# Mutating a nanobody against FliW

The target was the flagellar assembly factor FliW from Bacillales.

Target sequence: MEEGNTVSATTSVYHFEQGIPGFEHLHHFVFSDLEQELPIKLMQSVDDQEISLLIVNPFFFYPEYEWELSDSAKQELQIQTEQDIEIWSILTMATEPSEATINLLAPLVLNPNQMTGKQLILHDSTYSSRAPLNRT

Starting nanobody, numbered sequentially along the chain: QVQLVETGGGLVQPGGSLRLSCTASGFIYDIILYTWYRQAPGKQRELVAVINASNDSTNYTDSVRGRFTISRDNTKNMVYLQMNSLKPEDTAVYYCNVWWNESWGQGTQVTVSS

Predicted structure:
């Protein structure tokens, strides 16, 4: 049995009960560092090996990013304390690096203690789904 | 194309300090992240520090946090790595780069020897 060589000690499978928008049938994702210590990770579907997304720590690029997590989302994700919350944004690369964007409108919320996740849509916010990564 | 040239390395005793400099030239207007990496003999190249070109937010690998400081001077297109409280384990060739650039310069050797 060779299965242990494909899973690192730092890789855990997260459950997305409703998938994510556009991939509602994909319920299991793993997250790995693209490069050590950069604010960028790879989000890969366990259910469909062709589906991978780049994600970033949005607070590294937009320190002012702020919104309120609803009580229903907290209950669904089994969040009890702030230590149960990780926030990531999906990165869309372009041919030119200066044209890369991150989705601040629809953050990924992870509970690393329960291995749950959900993509939220911040309906009442003015945040962009294509916020520039290069803010200069 | 961005050209990055590292300087400031040298031989220093444990507990000493060095300041590395990185001069950026060429197409520097679309840079998102500046990075410092290091590579010790027989080891993989590792990220040491990163700075966001827009807002100067920083991050560090745990082994240098509190001892090293990345900074930049946008008016001179310079990036710095201030290295304090140096240890033999910091001995390496140090490279600066930008996030999307796949080419590496020659780097600058830092040797910490008792």
């Amino acid at each position: 049995m060779e299965e242990g060589n494909t899973v690192s000690a730092t890789t855990s499978v997260y459950h997305f009960e409703q998938g994510i928008p556009g991939f509602e049938h994909l319920h299991h994702f793993v997250f790995s560092d693209l490069e050590q210590e950069l604010p960028i990770k790879l989000m890969q579907s366990v259910d469909d090996q062709e589906i991978s997304l780049l994600i970033v720590n949005p607070f590294f690029f937009y320190p002012e990013y702020e919104w309120e997590l609803s009580d229903s989302a907290k209950q669904e994700l089994q969040i009890q304390t702030e230590q149960d919350i990780e926030i990531w944004s999906i990165l869309t690369m372009a041919t030119e690096p200066s044209e890369a964007t991150i989705n601040l409108l629809a953050p990924l919320v992870l509970n690393p203690n329960q291995m749950t996740g959900k993509q939220l849509i911040l309906h009442d916010s003015t945040y962009s789904s294509r916020a520039p990564l290069n803010r200069t | 194309q961005v050209q990055l040239v590292e300087t400031g390395g040298g031989l220093v005793q444990p507990g000493g300090s060095l300041r590395l400099s990185c001069t950026a030239s060429g197409f520097i207007y679309d840079i998102i992240l500046y990075t410092w990496y290091r590579q010790a003999p027989g080891k993989q190249r590792e990220l040491v520090a990163v700075i966001n070109a827009s807002n100067d937010s920083t991050n560090y690998t745990d082994s240098v946090r509190g001892r090293f400081t990345i900074s930049r001077d946008n008016t001179k297109n310079m990036v710095y790595l201030q290295m304090n409280s140096l240890k033999p384990e910091d001995t390496a060739v140090y490279y600066c780069n930008v996030w999307w650039n796949e080419s590496w310069g020659q780097g600058t050797q830092v040797t910490v020897s008792s």

All structures and binding outcomes here were predicted by a computational model, and none was measured in an experiment.

## Round 1: I31T

I31T put a smaller, polar side chain into the binder's CDR1. The starting design could not be placed reliably on FliW, so I31 had no known partners. With I31T in place, predicted binding fell. The variant could not be placed either, leaving no contacts to explain the drop, and the starting sequence remained the working design.

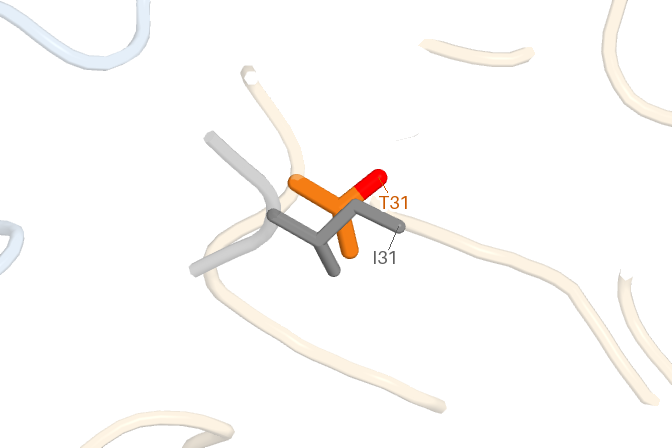
I31T, with the old side chain in gray and the new one in orange; target residues are blue in the close-ups, but none is near enough to be drawn here. The close-ups each come from a single predicted structure, whose polar contacts are dashed; only those that persist from model to model count as bonds in the text.

## Round 2: S57N+W99L

S57N lengthened a polar side chain in CDR2, and W99L shrank an aromatic one in CDR3. Neither original residue had assignable contacts. The pair left the binder's modelled hold on the target tighter, and this became the working design.

A defined binding mode now emerged, with N57 against the target's F60, in a helix, and L99 against the target's I40, on a strand. The longer side chain at 57 may have helped locate CDR2, but the round could not separate the two mutations.

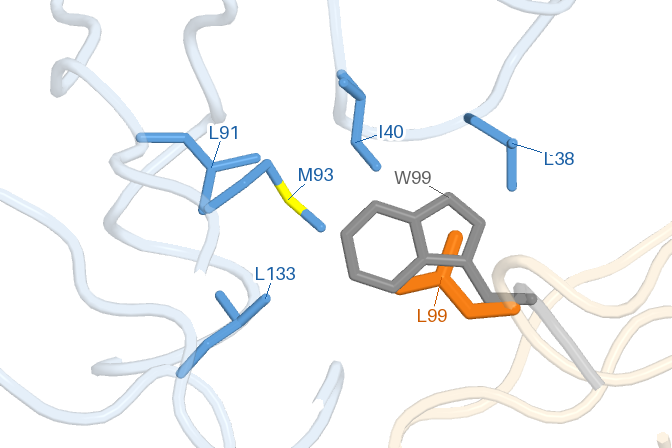
W99L, with target residues L38, I40, L91, M93 and L133.

## Round 3: L33I

L33, in CDR1, lay against a hydrophobic patch formed by the target's P39, F60 and F61. L33I kept its size and moved the branch point closer to the backbone. Binding was expected to decrease sharply relative to the working design, which was retained.

The variant no longer settled into a credible position. Since the two side chains are about equally hydrophobic, shape was the likely cause: isoleucine may crowd its own backbone while filling the patch less well.

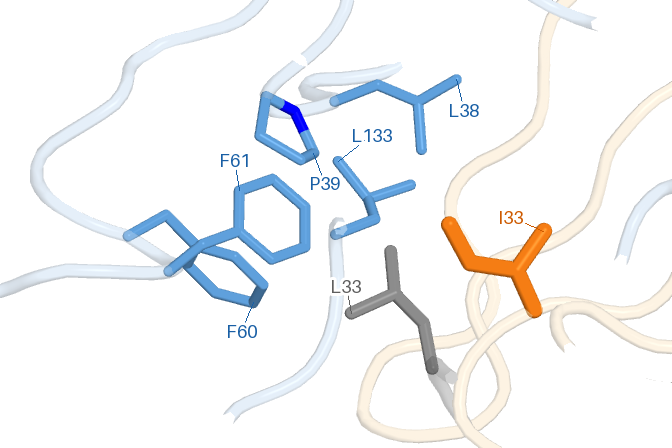
L33I, with target residues L38, P39, F60, F61 and L133.

## Round 4: N52A

N52, in CDR2, rested on the target's F60 and hydrogen-bonded to its backbone. N52A cut the side chain to a methyl group. Introduced into this binder, it had essentially no effect on predicted binding, and N52 was kept.

A52 still touched F60, without the hydrogen bond. The binder's N55 gained a hydrogen bond to the backbone of the target's F61, while Y29 and S54 picked up the target's S98 and R135, respectively. The binder's V50 lost F60, and W100 lost the target's L133. These small rearrangements probably balanced out, suggesting that the N52 hydrogen bond was replaceable.

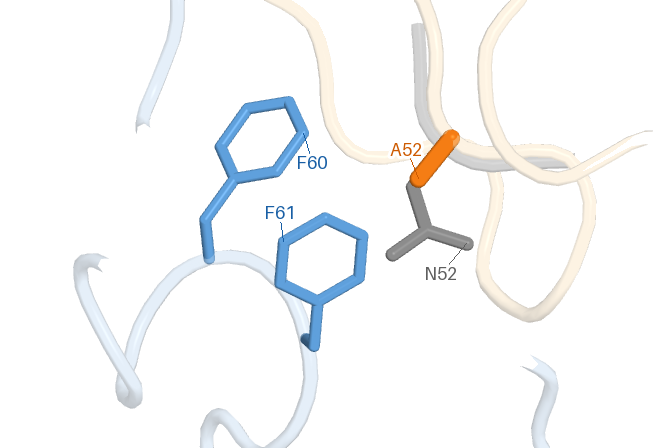
N52A, with target residues F60 and F61.

## Round 5: N52H

N52H replaced the same amide, which bonded to the backbone of the target's F60, with an imidazole ring. The modelled interface became much weaker, and the working design stood.

No dependable placement remained. Histidine can form hydrogen bonds, but its ring is larger and more rigid than the amide, and probably did not fit so close to the target's helix.

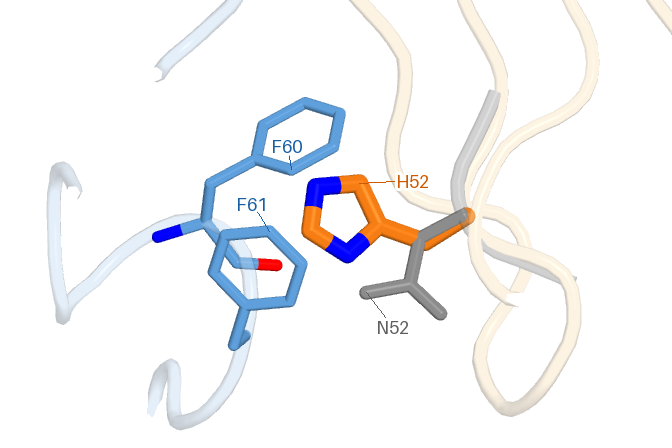
N52H laid onto the earlier design's pose, with target residues F60 and F61.

## Round 6: N52G

N52G removed altogether the side chain that met the target's F60. With glycine in place, computed binding fell steeply, and N52 again stayed.

The binding mode became uncertain. Losing the hydrogen bond was unlikely to be the reason, because alanine had done without it. More plausibly, position 52 needed at least a beta carbon, both to touch F60 and to restrain the CDR2 backbone.

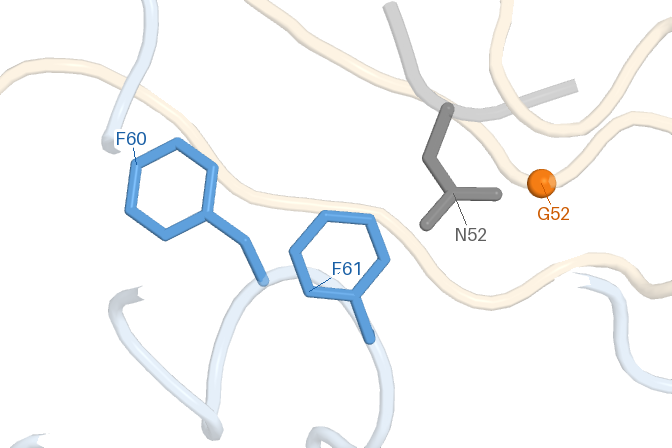
N52G, with target residues F60 and F61.

## Round 7: L33G+W100I

This pair removed the side chain of L33, which covered the target's P39, F60 and F61, and reduced W100 in CDR3, which spread across the target's L91, M93, P97, A100 and L133. It left the predicted hold far looser and was discarded.

The model found no convincing arrangement for the complex. Stripping nonpolar surface from two hydrophobic patches was a likely cause, although the share of each mutation was unknown.

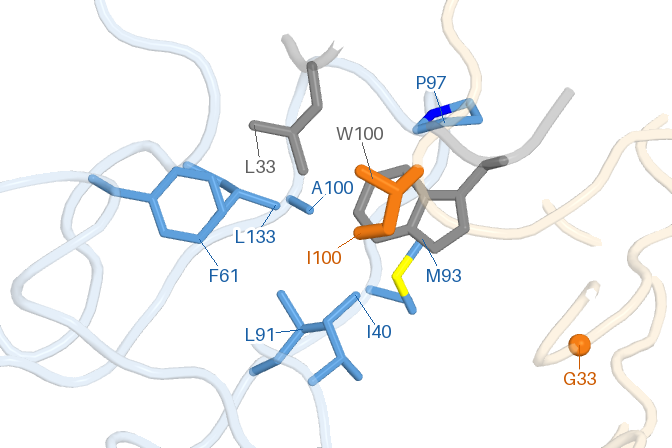
L33G+W100I, with target residues I40, F61, L91, M93, P97, A100 and L133.

## Round 8: I28T

I28, in CDR1, made no consistent contact with FliW. I28T kept its beta branch and added a hydroxyl. Binding was expected to increase relative to the working design, and T28 was carried forward.

T28 did not engage the target either, and the one change elsewhere was a lost hydrogen bond between the binder's Y37 and the target's E35. The contacts therefore did not explain the gain. A polar residue may simply have suited this part of the loop better.

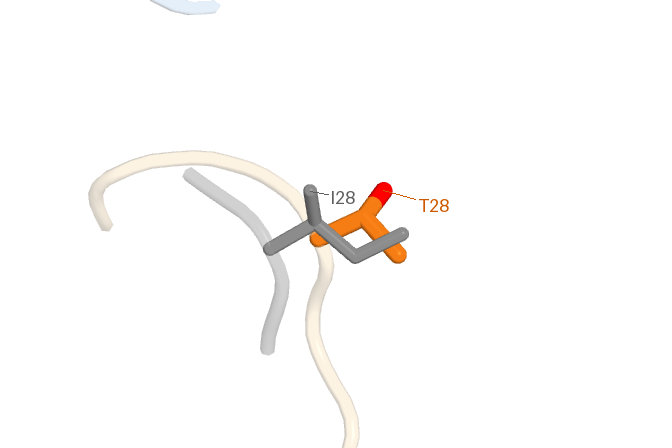
I28T, with no target residue near enough to be drawn.

## Round 9: L33E+N52D

These mutations put carboxylates in place of L33, on the target's P39, F60 and F61, and of N52, at the backbone of F60. Together they severely impaired predicted binding, and neither was adopted.

The nanobody lost its defined position. Burying charge against phenylalanines is costly, and aspartate cannot donate a hydrogen bond as asparagine can. Either change, or both, could have been responsible.

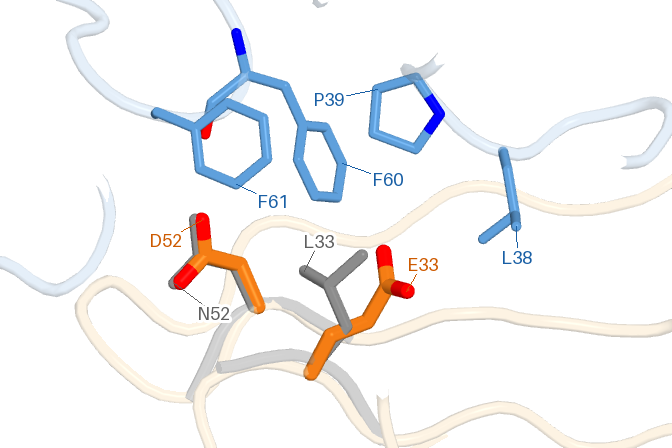
L33E+N52D laid onto the earlier design's pose, with target residues L38, P39, F60 and F61.

## Round 10: L99W

L99 touched only the target's I40, and L99W returned this CDR3 position to its starting residue. The modelled interface became much stronger, making this the working design.

W99 kept I40 and also reached the target's L91, M93 and L133. The broad indole apparently covered a hydrophobic surface that leucine could not span. In hindsight, the gain in round 2 probably came from S57N in spite of W99L, though S57N was never tested alone.

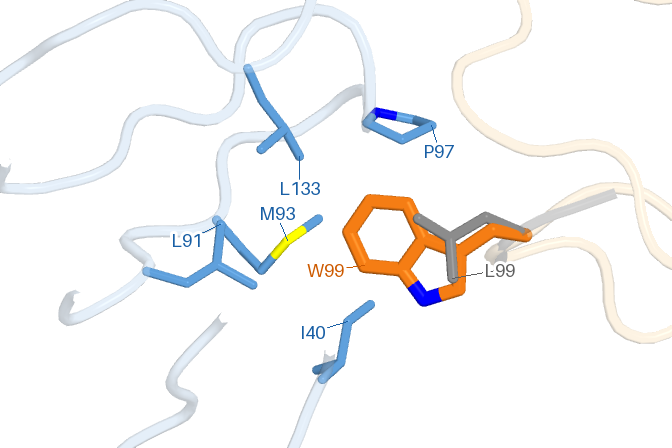
L99W, with target residues I40, L91, M93, P97 and L133.

## Round 11: N57S+T58A

In the working design, N57 lay against the target's F60 and hydrogen-bonded to its backbone, while T58 only grazed that residue. With N57S+T58A in CDR2, predicted binding fell, so both original residues stayed.

S57 still touched F60 but made no hydrogen bond, and A58 remained as peripheral as threonine had been. Serine's shorter reach was the likelier explanation, consistent with round 2, but a contribution from T58A could not be excluded.

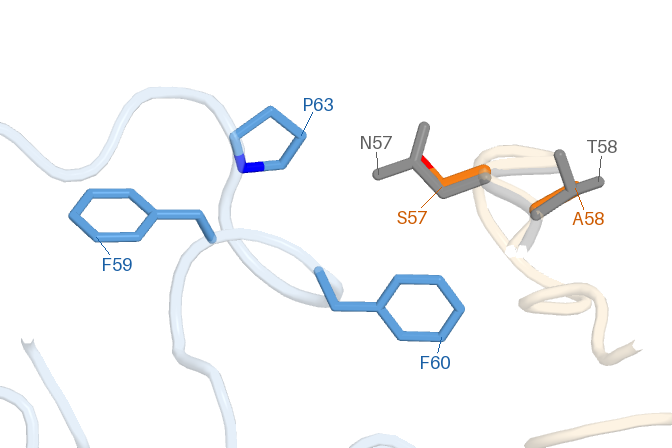
N57S+T58A, with target residues F59, F60 and P63.

## Round 12: Y29V

Y29, in CDR1, sat against the target's P97, in a helix. Y29V exchanged its ring for a short, branched side chain. This left the computed hold on FliW far looser, and the tyrosine was retained.

V29 only brushed the target's E96, and the binder's W99 lost contact with the target's M93. Aromatic rings pair well with proline, and valine probably lacked the reach to do the same job. The change at W99 suggested that Y29 also helped seat CDR3.

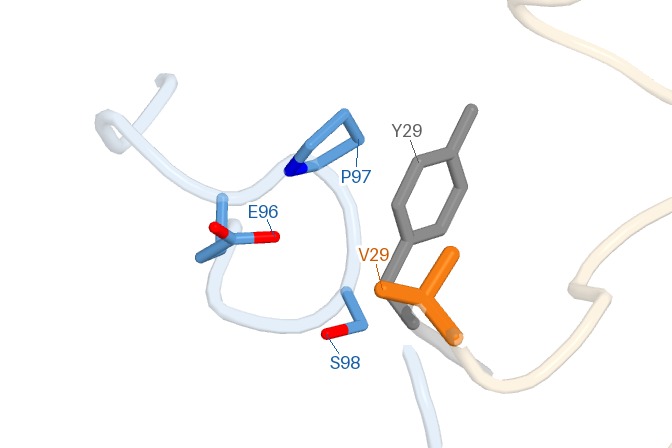
Y29V, with target residues E96, P97 and S98.

## Round 13: T35L

The binder's T35, at the end of CDR1, made only glancing contact with L38 in a target loop. T35L offered a larger, nonpolar side chain. Binding was expected to stay about level with the working design, which was left unchanged.

L35 was no more engaged than threonine, and the binder's V50 lost its own contact with L38. The extra bulk seemed to bury little useful surface.

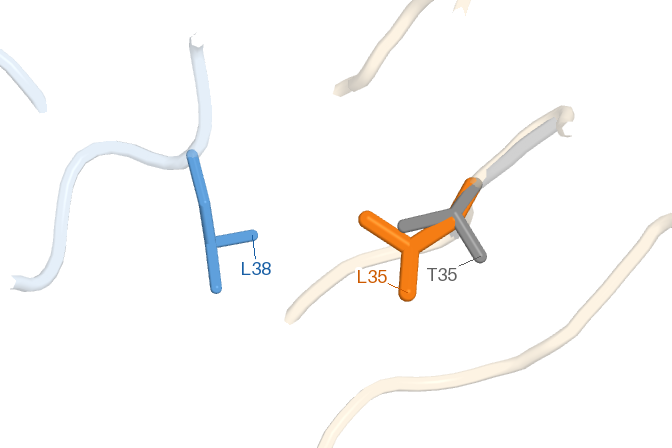
T35L, with target residue L38.

## Round 14: L33F

L33F placed an aromatic ring where leucine met the target's P39, F60 and F61. It impaired predicted binding, and L33 was kept.

F33 held those contacts and added the target's L38 and I40. The binder's N57 gained a hydrogen bond to the backbone of the target's F59, while V50 lost L38. The wider footprint did not account for the decline. Perhaps the ring was slightly too large and pushed its neighbors out of their best fit.

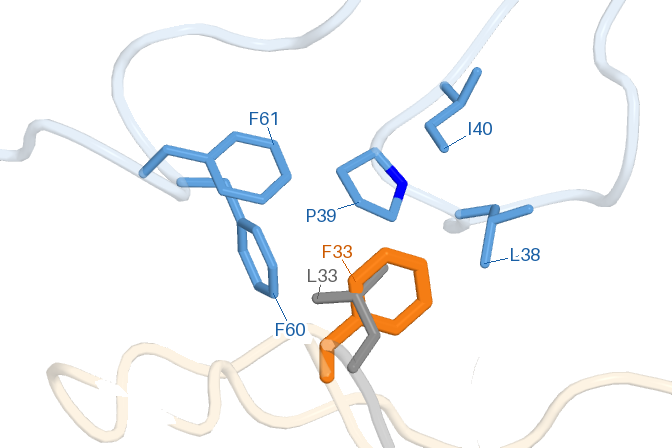
L33F, with target residues L38, P39, I40, F60 and F61.

## Round 15: L33A

L33A left only a methyl group facing the target's P39, F60 and F61. The modelled interface became much weaker, and the working design stood.

The binder could no longer be placed with any certainty. Alanine probably left the patch unfilled. Taken with isoleucine and phenylalanine, this pointed to a site that was selective for both size and shape.

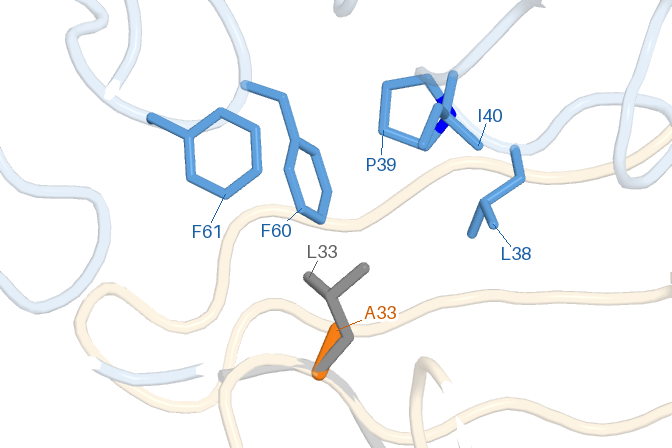
L33A, with target residues L38, P39, I40, F60 and F61.

## The resulting design

The best design was that of round 10, which differed from the start only by I28T+S57N. Its predicted binding was far better than that of the starting nanobody, although the interface was modelled with only moderate confidence.

Final sequence: QVQLVETGGGLVQPGGSLRLSCTASGFTYDIILYTWYRQAPGKQRELVAVINASNDNTNYTDSVRGRFTISRDNTKNMVYLQMNSLKPEDTAVYYCNVWWNESWGQGTQVTVSS

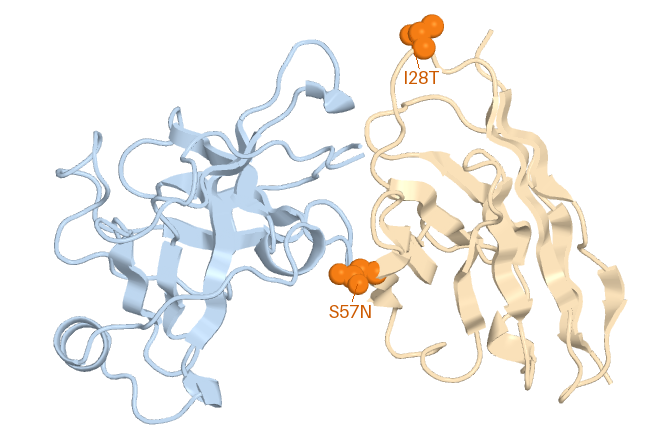
The whole final complex, with the target in pale blue, the binder in pale orange and the side chains that differ from the start as orange spheres.

## What FliW wanted from a binder

The predictions favored well-fitted cover of two hydrophobic areas. The target's P39, F60 and F61 were best served by leucine at binder position 33. The surface around the target's I40, L91, M93, P97 and L133 favored aromatics, with tryptophan at 99 and tyrosine at 29. The binder's W100 also lay there, on M93 and P97, but was never changed alone.

The backbone of the target's F60 took hydrogen bonds from the binder's N52, N55 and N57. Position 52 needed a compact side chain, either asparagine or alanine, and 57 appeared to prefer asparagine to serine. Away from direct contact, threonine was favored over isoleucine at 28.

Other contacts went untested. The binder's D30 hydrogen-bonded to the target's N134, and N59 to the backbone of the target's E37. The binder's I32 and S54 lay along the target's C-terminal loop, and Y37, L47 and V50 met the target loop running from E35 to L38. The binder's D62 sat near the like charge of E37, a possible liability.

The predictions argued against smaller, beta-branched or aromatic replacements at 33, glycine or histidine at 52, shrinking the rings at 29 or 99, and acidic residues at 33 and 52 together. Added bulk was favored where there was open hydrophobic surface to cover, as at 99, and brought no predicted benefit at 33 or 35.